An arginine stood on a strand of the target, an extracellular endo-alpha-(1->5)-L-arabinanase C-terminal domain-containing protein from Bacteroidota, presenting its positive charge in a site rich in isoleucines. The binder was a nanobody (VHH). The structures and binding effects described here were all computed, so they are presumably fair guesses, but none was measured.

Target sequence: MKLFITLLLCGFGLISNAQTSKELIGKWKLVKETKDGVVTTPTDVYQVFMEDGIFQGINGSNSRKGKWKLSDDNKELTIKISIISIKFSVDYFDAKKRTISSDKTGKLEYVKVE

Starting nanobody: QWQLVESGGGLVQAGGSLRLSCTASGRSESINMMGWYRQTAGNEREWVAFISSGGSTAYADSVKGRFTISRDNAKNTVYLQMNSLKPEDTAVYYCARTEIGIKNWQDRTYWGQGTPVTVSS

The two are predicted to dock like this:
């Protein structure tokens, strides 16, 4: 008998990329930057993730279009703008908050805007 | 903070070749594109070629197959090899560096002072 507590294994590797990609879709406000110990709180700066890997970066009235891809293990976010690919580590993710980082930007914290 | 110094321009006969160089003073680990624009009198600057910090390239249709852009990151230098030159390639060539604002989506572009190229028939 038994069982099947094999359900224990279902949580981590099986659903995560598709579900995380779906939860990433939307508009995210940049609320905190930390680089070299210096913290700043920018205003009016956003990342927008859309279906089919479409991306838009927004700062006030300015915008940049691009593409996005999340790695199969959800640990790396790539944003491609023109001929440039920018890679970020995904340090934290849930449906309302996310943190990414790179050597170039430091740590960037976002909240989802509804 | 950035200074871009171009060299390698001059007078050349049609069908000839020139190699332009652009050296950036200062160091930055930014995500960037470097490349070349050109301008003739009375006209806006025309994009020619870009190369990204990661080595990806793009070219204007008018120069594909004749011009090659490359970069030496250790020397902070970008090169434009111009082959099969035509009189319509006559222009002032400007080196440009665009630093991509990857967190705030505000780019910055720095320009060289230009190097003239004349292609005689």
């Amino acid at each position: 008998m038994k069982l099947f507590i094999t359900l224990l294994l279902c949580g981590f590797g099986l659903i995560s990329n598709a579900q995380t990609s779906k939860e990433l879709i939307g508009k995210w406000k940049l609320v905190k930057e930390t680089k070299d110990g210096v913290v700043t709180t920018p205003t009016d700066v956003y990342q927008v993730f859309m279906e089919d890997g479409i991306f838009q970066g927004i700062n006030g009235s300015n915008s940049r279009k691009g593409k996005w891809k999340l790695s199969d293990d959800n640990k790396e976010l790539t944003i491609k703008i023109s001929i440039i690919s920018i890679k970020f580590s995904v340090d934290y993710f849930d449906a309302k908050k996310r943190t990414i980082s790179s050597d170039k930007t430091g740590k960037l914290e976002y909240v989802k805007v509804e | 903070q950035w200074q871009l110094v171009e060299s390698g321009g001059g007078l050349v006969q049609a069908g000839g070749s020139l190699r332009l160089s652009c050296t950036a003073s200062g160091r930055s680990e930014s995500i960037n594109m470097m490349g070349w624009y050109r301008q003739t009198a009375g006209n806006e600057r025309e994009w020619v070629a870009f190369i990204s910090s990661g080595g990806s390239t793009a070219y204007a249709d008018s120069v594909k197959g004749r011009f090659t852009i490359s970069r030496d990151n250790a020397k902070n230098t970008v090169y434009l090899q111009m082959n099969s030159l035509k009189p319509e390639d006559t222009a002032v060539y400007y080196c440009a560096r665009t630093e991509i604002g990857i967190k705030n989506w505000q780019d910055r572009t720095y320009w060289g002072q230009g190097t003239p190229v004349t292609v005689s028939s």

Numbering runs sequentially along each chain, without an antibody scheme, and every substitution was in the binder. At the start, CDR3 placed Asp107 in a salt bridge with that arginine, target Arg64. Binder Trp105 lay against target Gln47, Phe55, Gly57, Ile58, Arg64 and Ile81, and binder Lys103 paired with target Glu33. CDR1 and CDR2 together covered target Ile83, Ile84, Ile86 and Lys104. Each step was compared with the parent, the best design up to that point, and only an improvement was carried forward.

The first step, D107Y, replaced the aspartate paired with target Arg64. The modelled interaction got weaker. Tyrosine rested against the arginine but could not form the salt bridge, and the bridge from binder Glu29 to target Lys104 disappeared too. In this setting, the ring apparently did not repay the lost charge pairing.

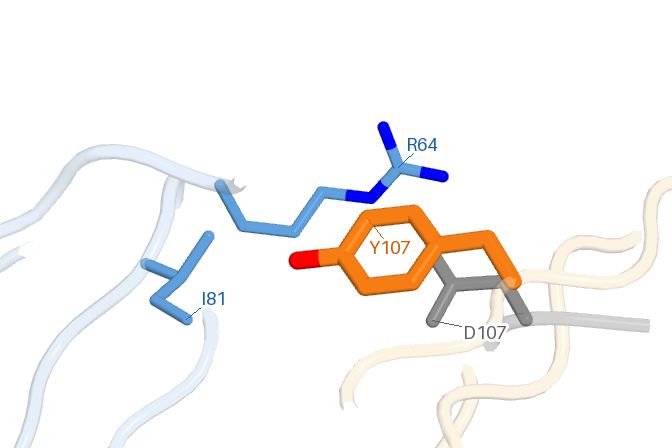
D107Y is shown near target Arg64 and Ile81, with the old side chain gray, the new one orange and target residues blue. Each close-up shows one of several predicted models, with close polar atoms joined by dashes; the text counts only contacts that most of the models share.

D107T put a small, neutral side chain in place of the same partner of target Arg64. The predicted effect was negative. Threonine touched the arginine and hydrogen-bonded to it, probably a poor exchange for a carboxylate, and binder Glu29 again lost its salt bridge.

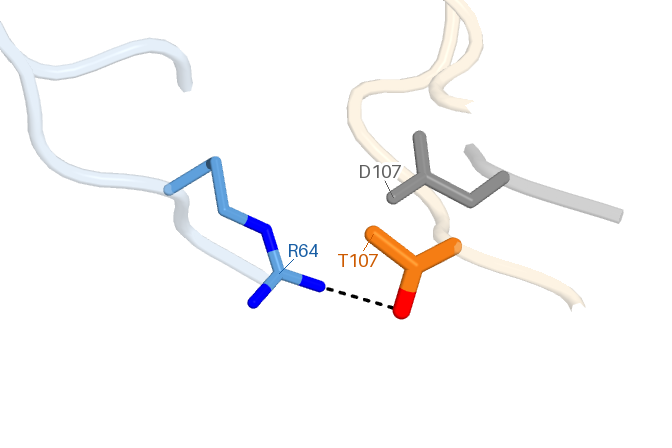
D107T is shown beside target Arg64.

E29Q+D107W changed the acidic residues that paired with target Lys104 and Arg64, respectively. The modelled interaction stayed about the same. The glutamine only grazed the lysine, while the tryptophan lay against both the arginine and target Ile81. Its broad ring may have offset the missing salt bridges, though the substitutions were not tested separately.

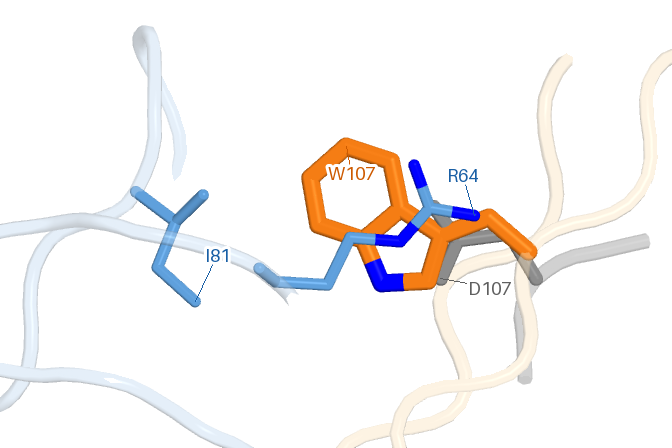
D107W is shown with target Arg64 and Ile81.

In I51V+I100Y, the first isoleucine had scarcely reached target Ile83 and the second had rested on target Ile84. The predicted effect was neutral. Each replacement kept its predecessor's contact, while binder Met33 and Ser52 slipped off target Ile84. The larger ring seemed to find nothing extra to hold.

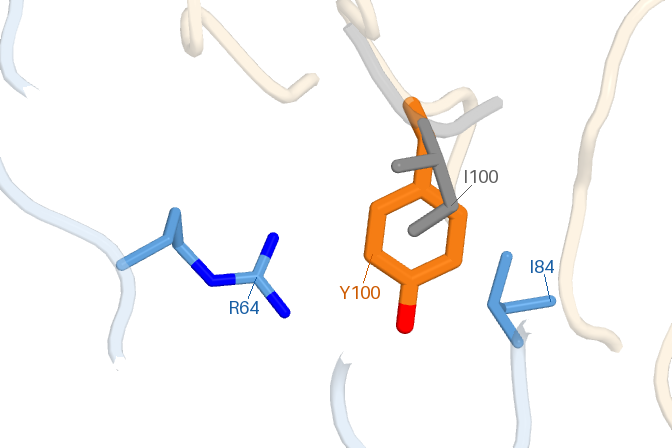
I100Y is shown with target Arg64 and Ile84.

F50V shrank a CDR2 residue that only brushed target Ile83. This left the modelled interaction essentially unchanged. Valine settled against that isoleucine and binder Met33 reached target Ser82, but binder Glu29 lost its salt bridge, so gains and losses may have cancelled.

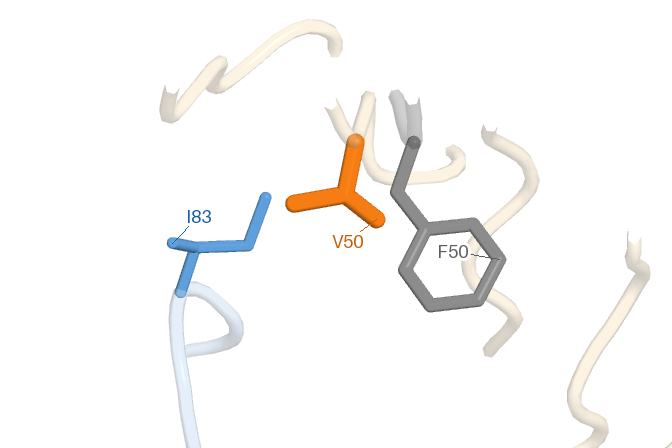
F50V is shown beside target Ile83.

I31T altered a CDR1 residue lying against target Ile84, Ile86 and Lys104. The modelled interaction got stronger, and this variant became the parent. Threonine kept only the lysine contact, so the contacts did not explain the gain. Isoleucine may simply have been an awkward shape for this patch.

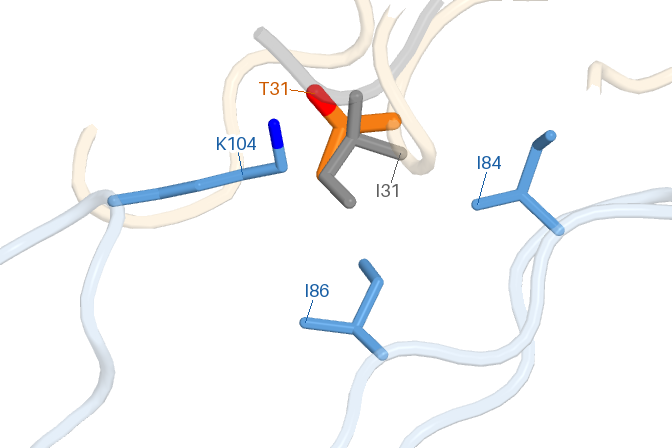
I31T is shown with target Ile84, Ile86 and Lys104.

D107Y was then applied to the Thr31 parent, whose aspartate both leaned on target Arg64 and formed a salt bridge with it. The predicted effect was strongly negative. The nanobody could no longer be placed reliably on the target, leaving no new contacts to interpret. This parent seemed to depend heavily on the charge pair.

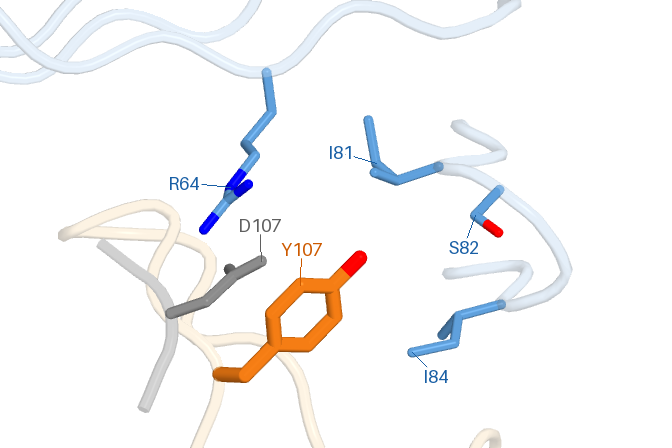
D107Y is shown with target Arg64, Ile81, Ser82 and Ile84.

N104S+D107Y combined that substitution with one at binder Asn104, which had made a backbone hydrogen bond to target Asn59. The modelled interaction became far weaker. Again there was no trustworthy binding geometry, so serine evidently did not make up for losing the aspartate.

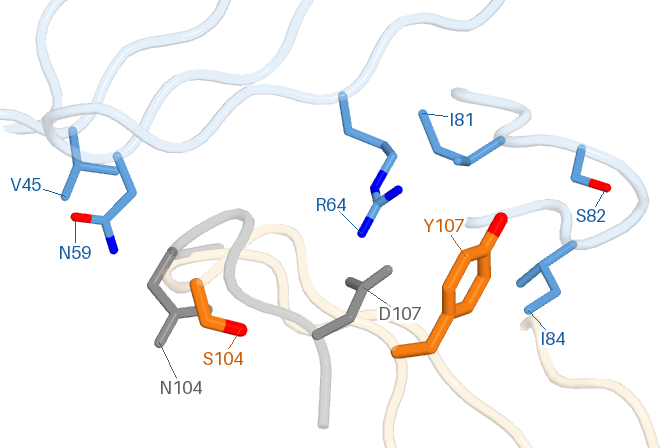
N104S and D107Y are shown with target residues including Asn59, Arg64 and Ile81.

T31Y+N32Y+W105E changed both CDR1 and CDR3. Binder Thr31 had touched target Lys104, binder Asn32 had skimmed target Ile84, and binder Trp105 had covered the strands around target Gly57 while hydrogen-bonding to the backbone of target Tyr46. The predicted effect was negative. Binder Tyr31 reached target Ile84, Ile86 and Lys104, and the adjacent tyrosine stayed peripheral. The glutamate made only glancing contacts, and CDR3 rearranged its hydrogen bonds. Losing the tryptophan's broad nonpolar surface was the likeliest cause, although this step did not isolate it.

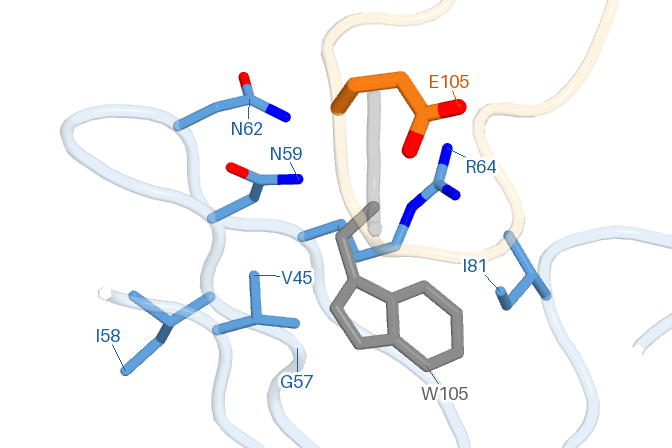
W105E is shown with target residues including Gly57, Ile58, Asn59, Arg64 and Ile81.

T31H+M33T replaced the threonine on target Lys104 and a methionine spanning target Ser82, Ile83 and Ile84. The modelled interaction weakened. Histidine added contacts with target Ile84 and Ile86, whereas the new threonine fell short of target Ser82. A shorter, more polar side chain may have covered that greasy stretch less well, but either substitution could have been responsible.

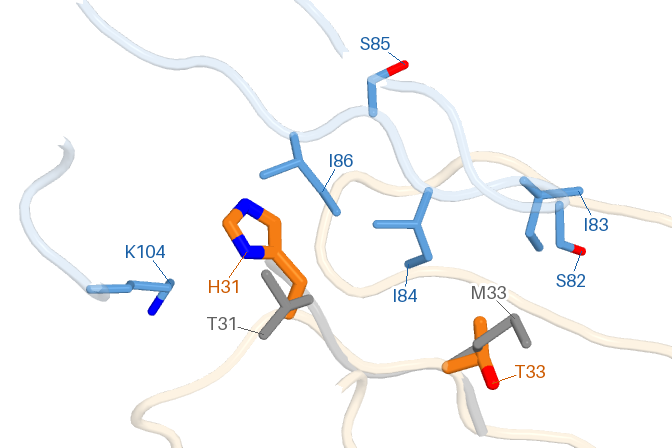
T31H and M33T are shown with target Ser82 through Ile86 and Lys104.

S52T added a methyl group to a CDR2 serine resting on target Ile83. Its predicted effect was negative. Threonine also reached target Ile84, and binder Gln106 gained a hydrogen bond to target Asn59, but binder Trp105 came away from target Arg64. The branched side chain may have nudged the nanobody out of a more useful contact.

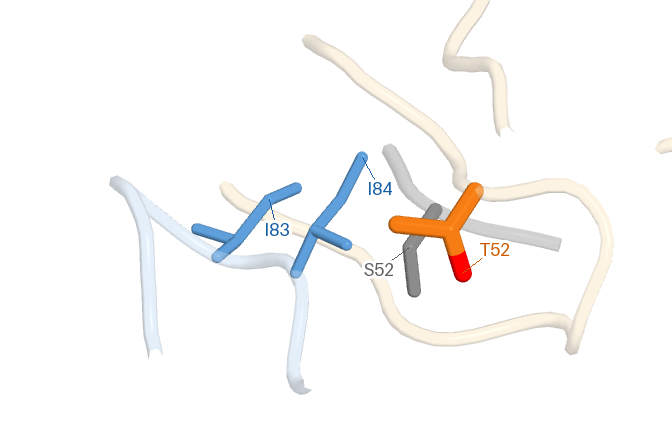
S52T is shown with target Ile83 and Ile84.

T31Y+N104S+D107Y changed the residues that met target Lys104, Asn59 and Arg64, respectively. The modelled interaction grew stronger, and all three substitutions passed into the new parent. Binder Tyr31 lay against target Ile86 and Lys104 and hydrogen-bonded to target Ser102, while binder Tyr107 covered target Arg64 and Ile81. The new serine made little contact, and binder Lys103 took over the backbone hydrogen bond to target Asn59. Binder Trp105 gave up its bond to the backbone of target Tyr46.

The useful comparison was with N104S+D107Y, which had fared very badly on the same parent. T31Y was the only difference, so it accounted for the reversal in this background. A better anchor in CDR1 plausibly let CDR3 settle into an arrangement that no longer needed a salt bridge to the arginine.

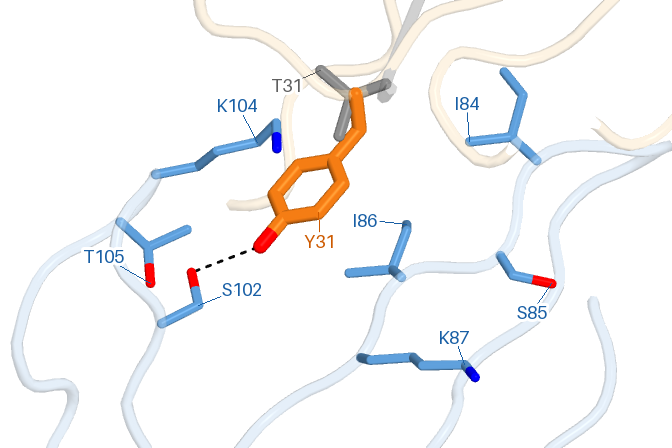
T31Y is shown with target residues including Ile86, Ser102 and Lys104.

S30E introduced an acid where serine had only grazed target Lys104. The predicted effect was negligible. Glutamate came no nearer to pairing with that lysine, presumably because the position was too peripheral. A new salt bridge from binder Glu29 to target Lys35 brought no evident benefit.

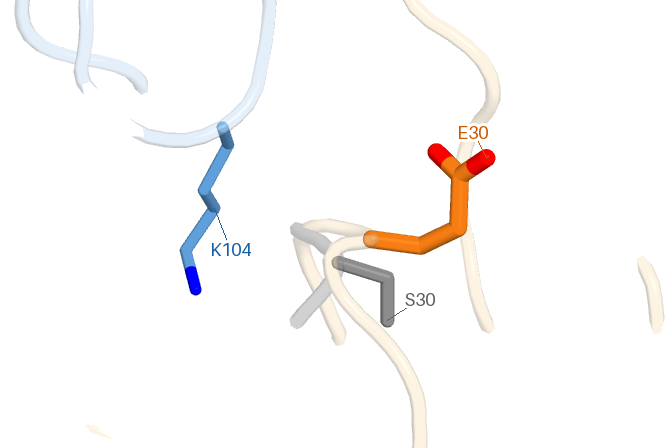
S30E is shown near target Lys104.

Y31W enlarged the ring that rested on target Ile86 and Lys104 and hydrogen-bonded to target Ser102. The predicted effect was positive, and tryptophan was carried forward. It lost the hydrogen bond but spread across target Ile86, Phe88, Ser102, Lys104 and Thr105. A wide, flat indole apparently suited this patch better than a smaller ring with a hydroxyl.

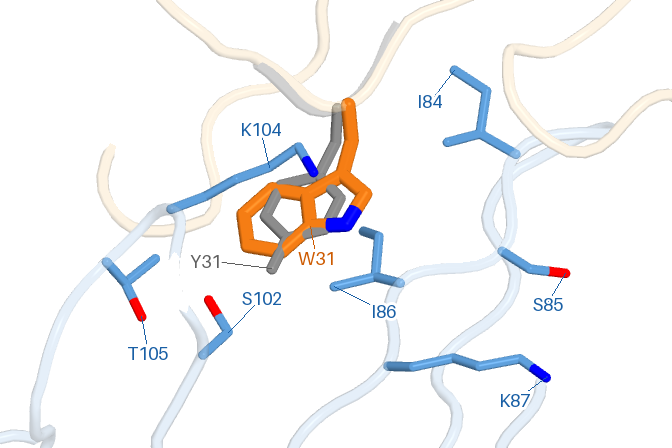
Y31W is shown with target residues including Ile86, Ser102, Lys104 and Thr105.

T98I changed a residue at the base of CDR3 that hardly met target Ile84. The modelled interaction held about level. Isoleucine remained just as marginal, so its added hydrophobic surface probably had little of the target to cover.

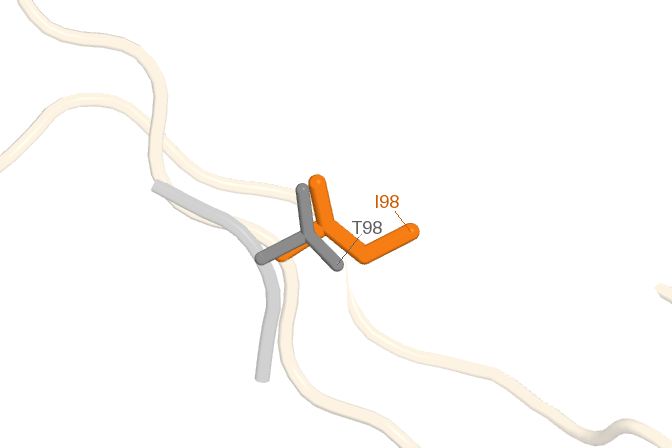
T98I is shown with no target residue close enough to be drawn.

S30R+T98M replaced residues in only faint contact with target Lys104 and Ile84, respectively. The modelled interaction got stronger, making this variant the parent. Neither new side chain engaged the target more closely, and binder Tyr107 lost contact with target Ile81. The contacts offered no explanation. An indirect effect on loop shape was possible, but neither substitution could be credited alone.

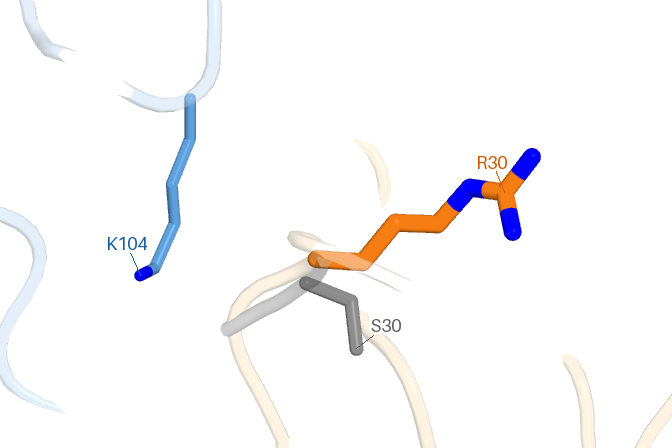
S30R is shown near target Lys104.

A58Y put a large ring in place of a CDR2 alanine at the fringe of target Ile83. The predicted effect was large and negative. Tyrosine found no consistent partner, and the pose shifted. Binder Met98 and Ile100 gained contacts, but binder Trp31 left target Ile84, binder Ser52 left target Ile83, and binder Trp105 lost a backbone hydrogen bond to target Arg64. The parent's arrangement probably had no room for the ring.

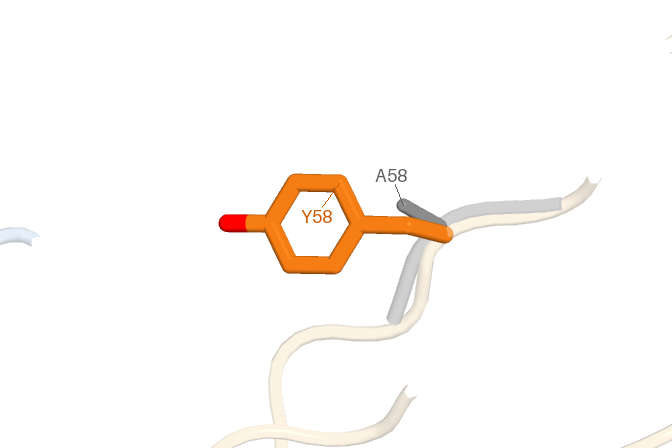
A58Y is shown with the old binder laid onto the new pose and no target residue near enough to draw.

W31F+N32S+K103R replaced the tryptophan spread over the patch around target Ile86, the asparagine skimming target Ile84, and the lysine engaging target Leu30, Glu33 and Asn59. The modelled interaction got weaker. Phenylalanine retained only target Ile86 and Lys104, and serine stayed peripheral. Arginine preserved the salt bridge and backbone hydrogen bond but lost target Leu30. Reduced packing seemed the likely cause, though the share of each substitution was unknown.

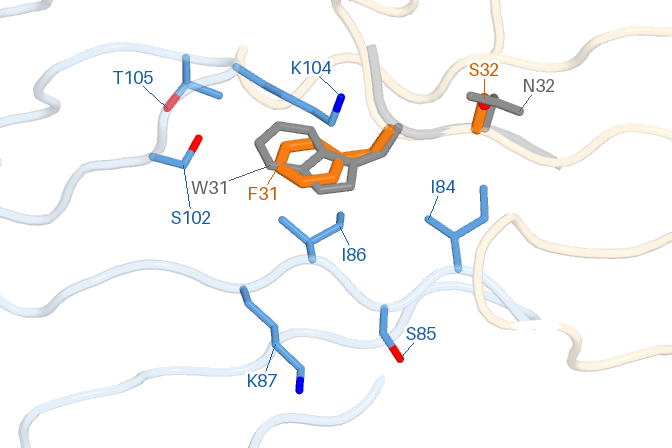
W31F and N32S are shown with target residues including Ile84, Ile86, Ser102, Lys104 and Thr105.

S56N lengthened a CDR2 side chain that, in this parent, just brushed target Ile83. The predicted effect was neutral. Asparagine lay against that isoleucine and hydrogen-bonded to its backbone and to target Ser85. Such bonds may have done little more than replace those made with water.

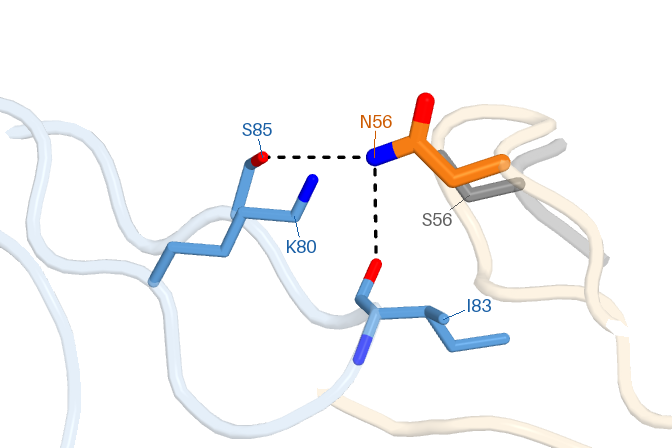
S56N is shown with target Lys80, Ile83 and Ser85.

The best design overall was therefore the parent produced by S30R+T98M. Relative to the start it carried S30R+I31W+T98M+N104S+D107Y. Its modelled interaction was far stronger, and its interface was predicted with confidence.

Final nanobody: QWQLVESGGGLVQAGGSLRLSCTASGRSERWNMMGWYRQTAGNEREWVAFISSGGSTAYADSVKGRFTISRDNAKNTVYLQMNSLKPEDTAVYYCARMEIGIKSWQYRTYWGQGTPVTVSS

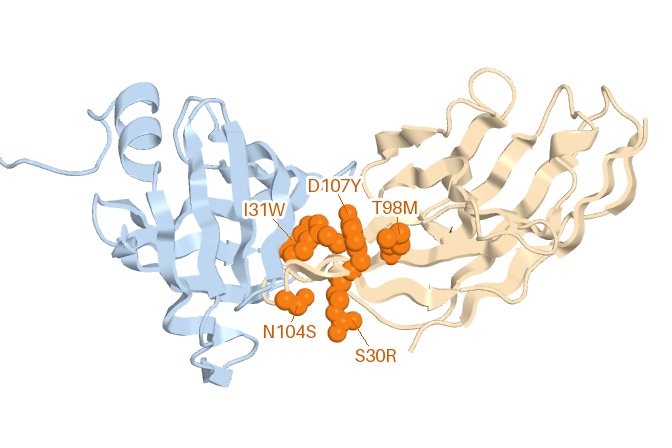
The whole final complex is shown with the target pale blue, the binder pale orange and the side chains that differ from the start as orange spheres.

Taken together, the predictions favored a binder with a large aromatic anchor in both CDR1 and CDR3. Tryptophan at binder position 31 covered target Ile84, Ile86, Phe88, Ser102, Lys104 and Thr105, and tryptophan at 105 covered target Phe55, Gly57, Ile58, Arg64 and Ile81. Binder Met33, Ile100 and Ile102 supplied nonpolar packing along the target's isoleucine-rich stretch, while binder Lys103 offered a positive charge to target Glu33. Opposite target Arg64, position 107 favored aspartate over tyrosine in the earlier parents, and tyrosine succeeded only alongside an aromatic residue at 31 and serine at 104. Binder Arg30 and Met98 were favored as a pair, for no clear structural reason.

The predictions also favored keeping binder Ser52 and Ala58 small. They argued against removing the charge at 107 on its own and, less certainly because other substitutions came along, against shrinking either tryptophan or binder Met33. Extra polar contacts at the rim brought little predicted gain compared with broad aromatic coverage of the target's nonpolar patches.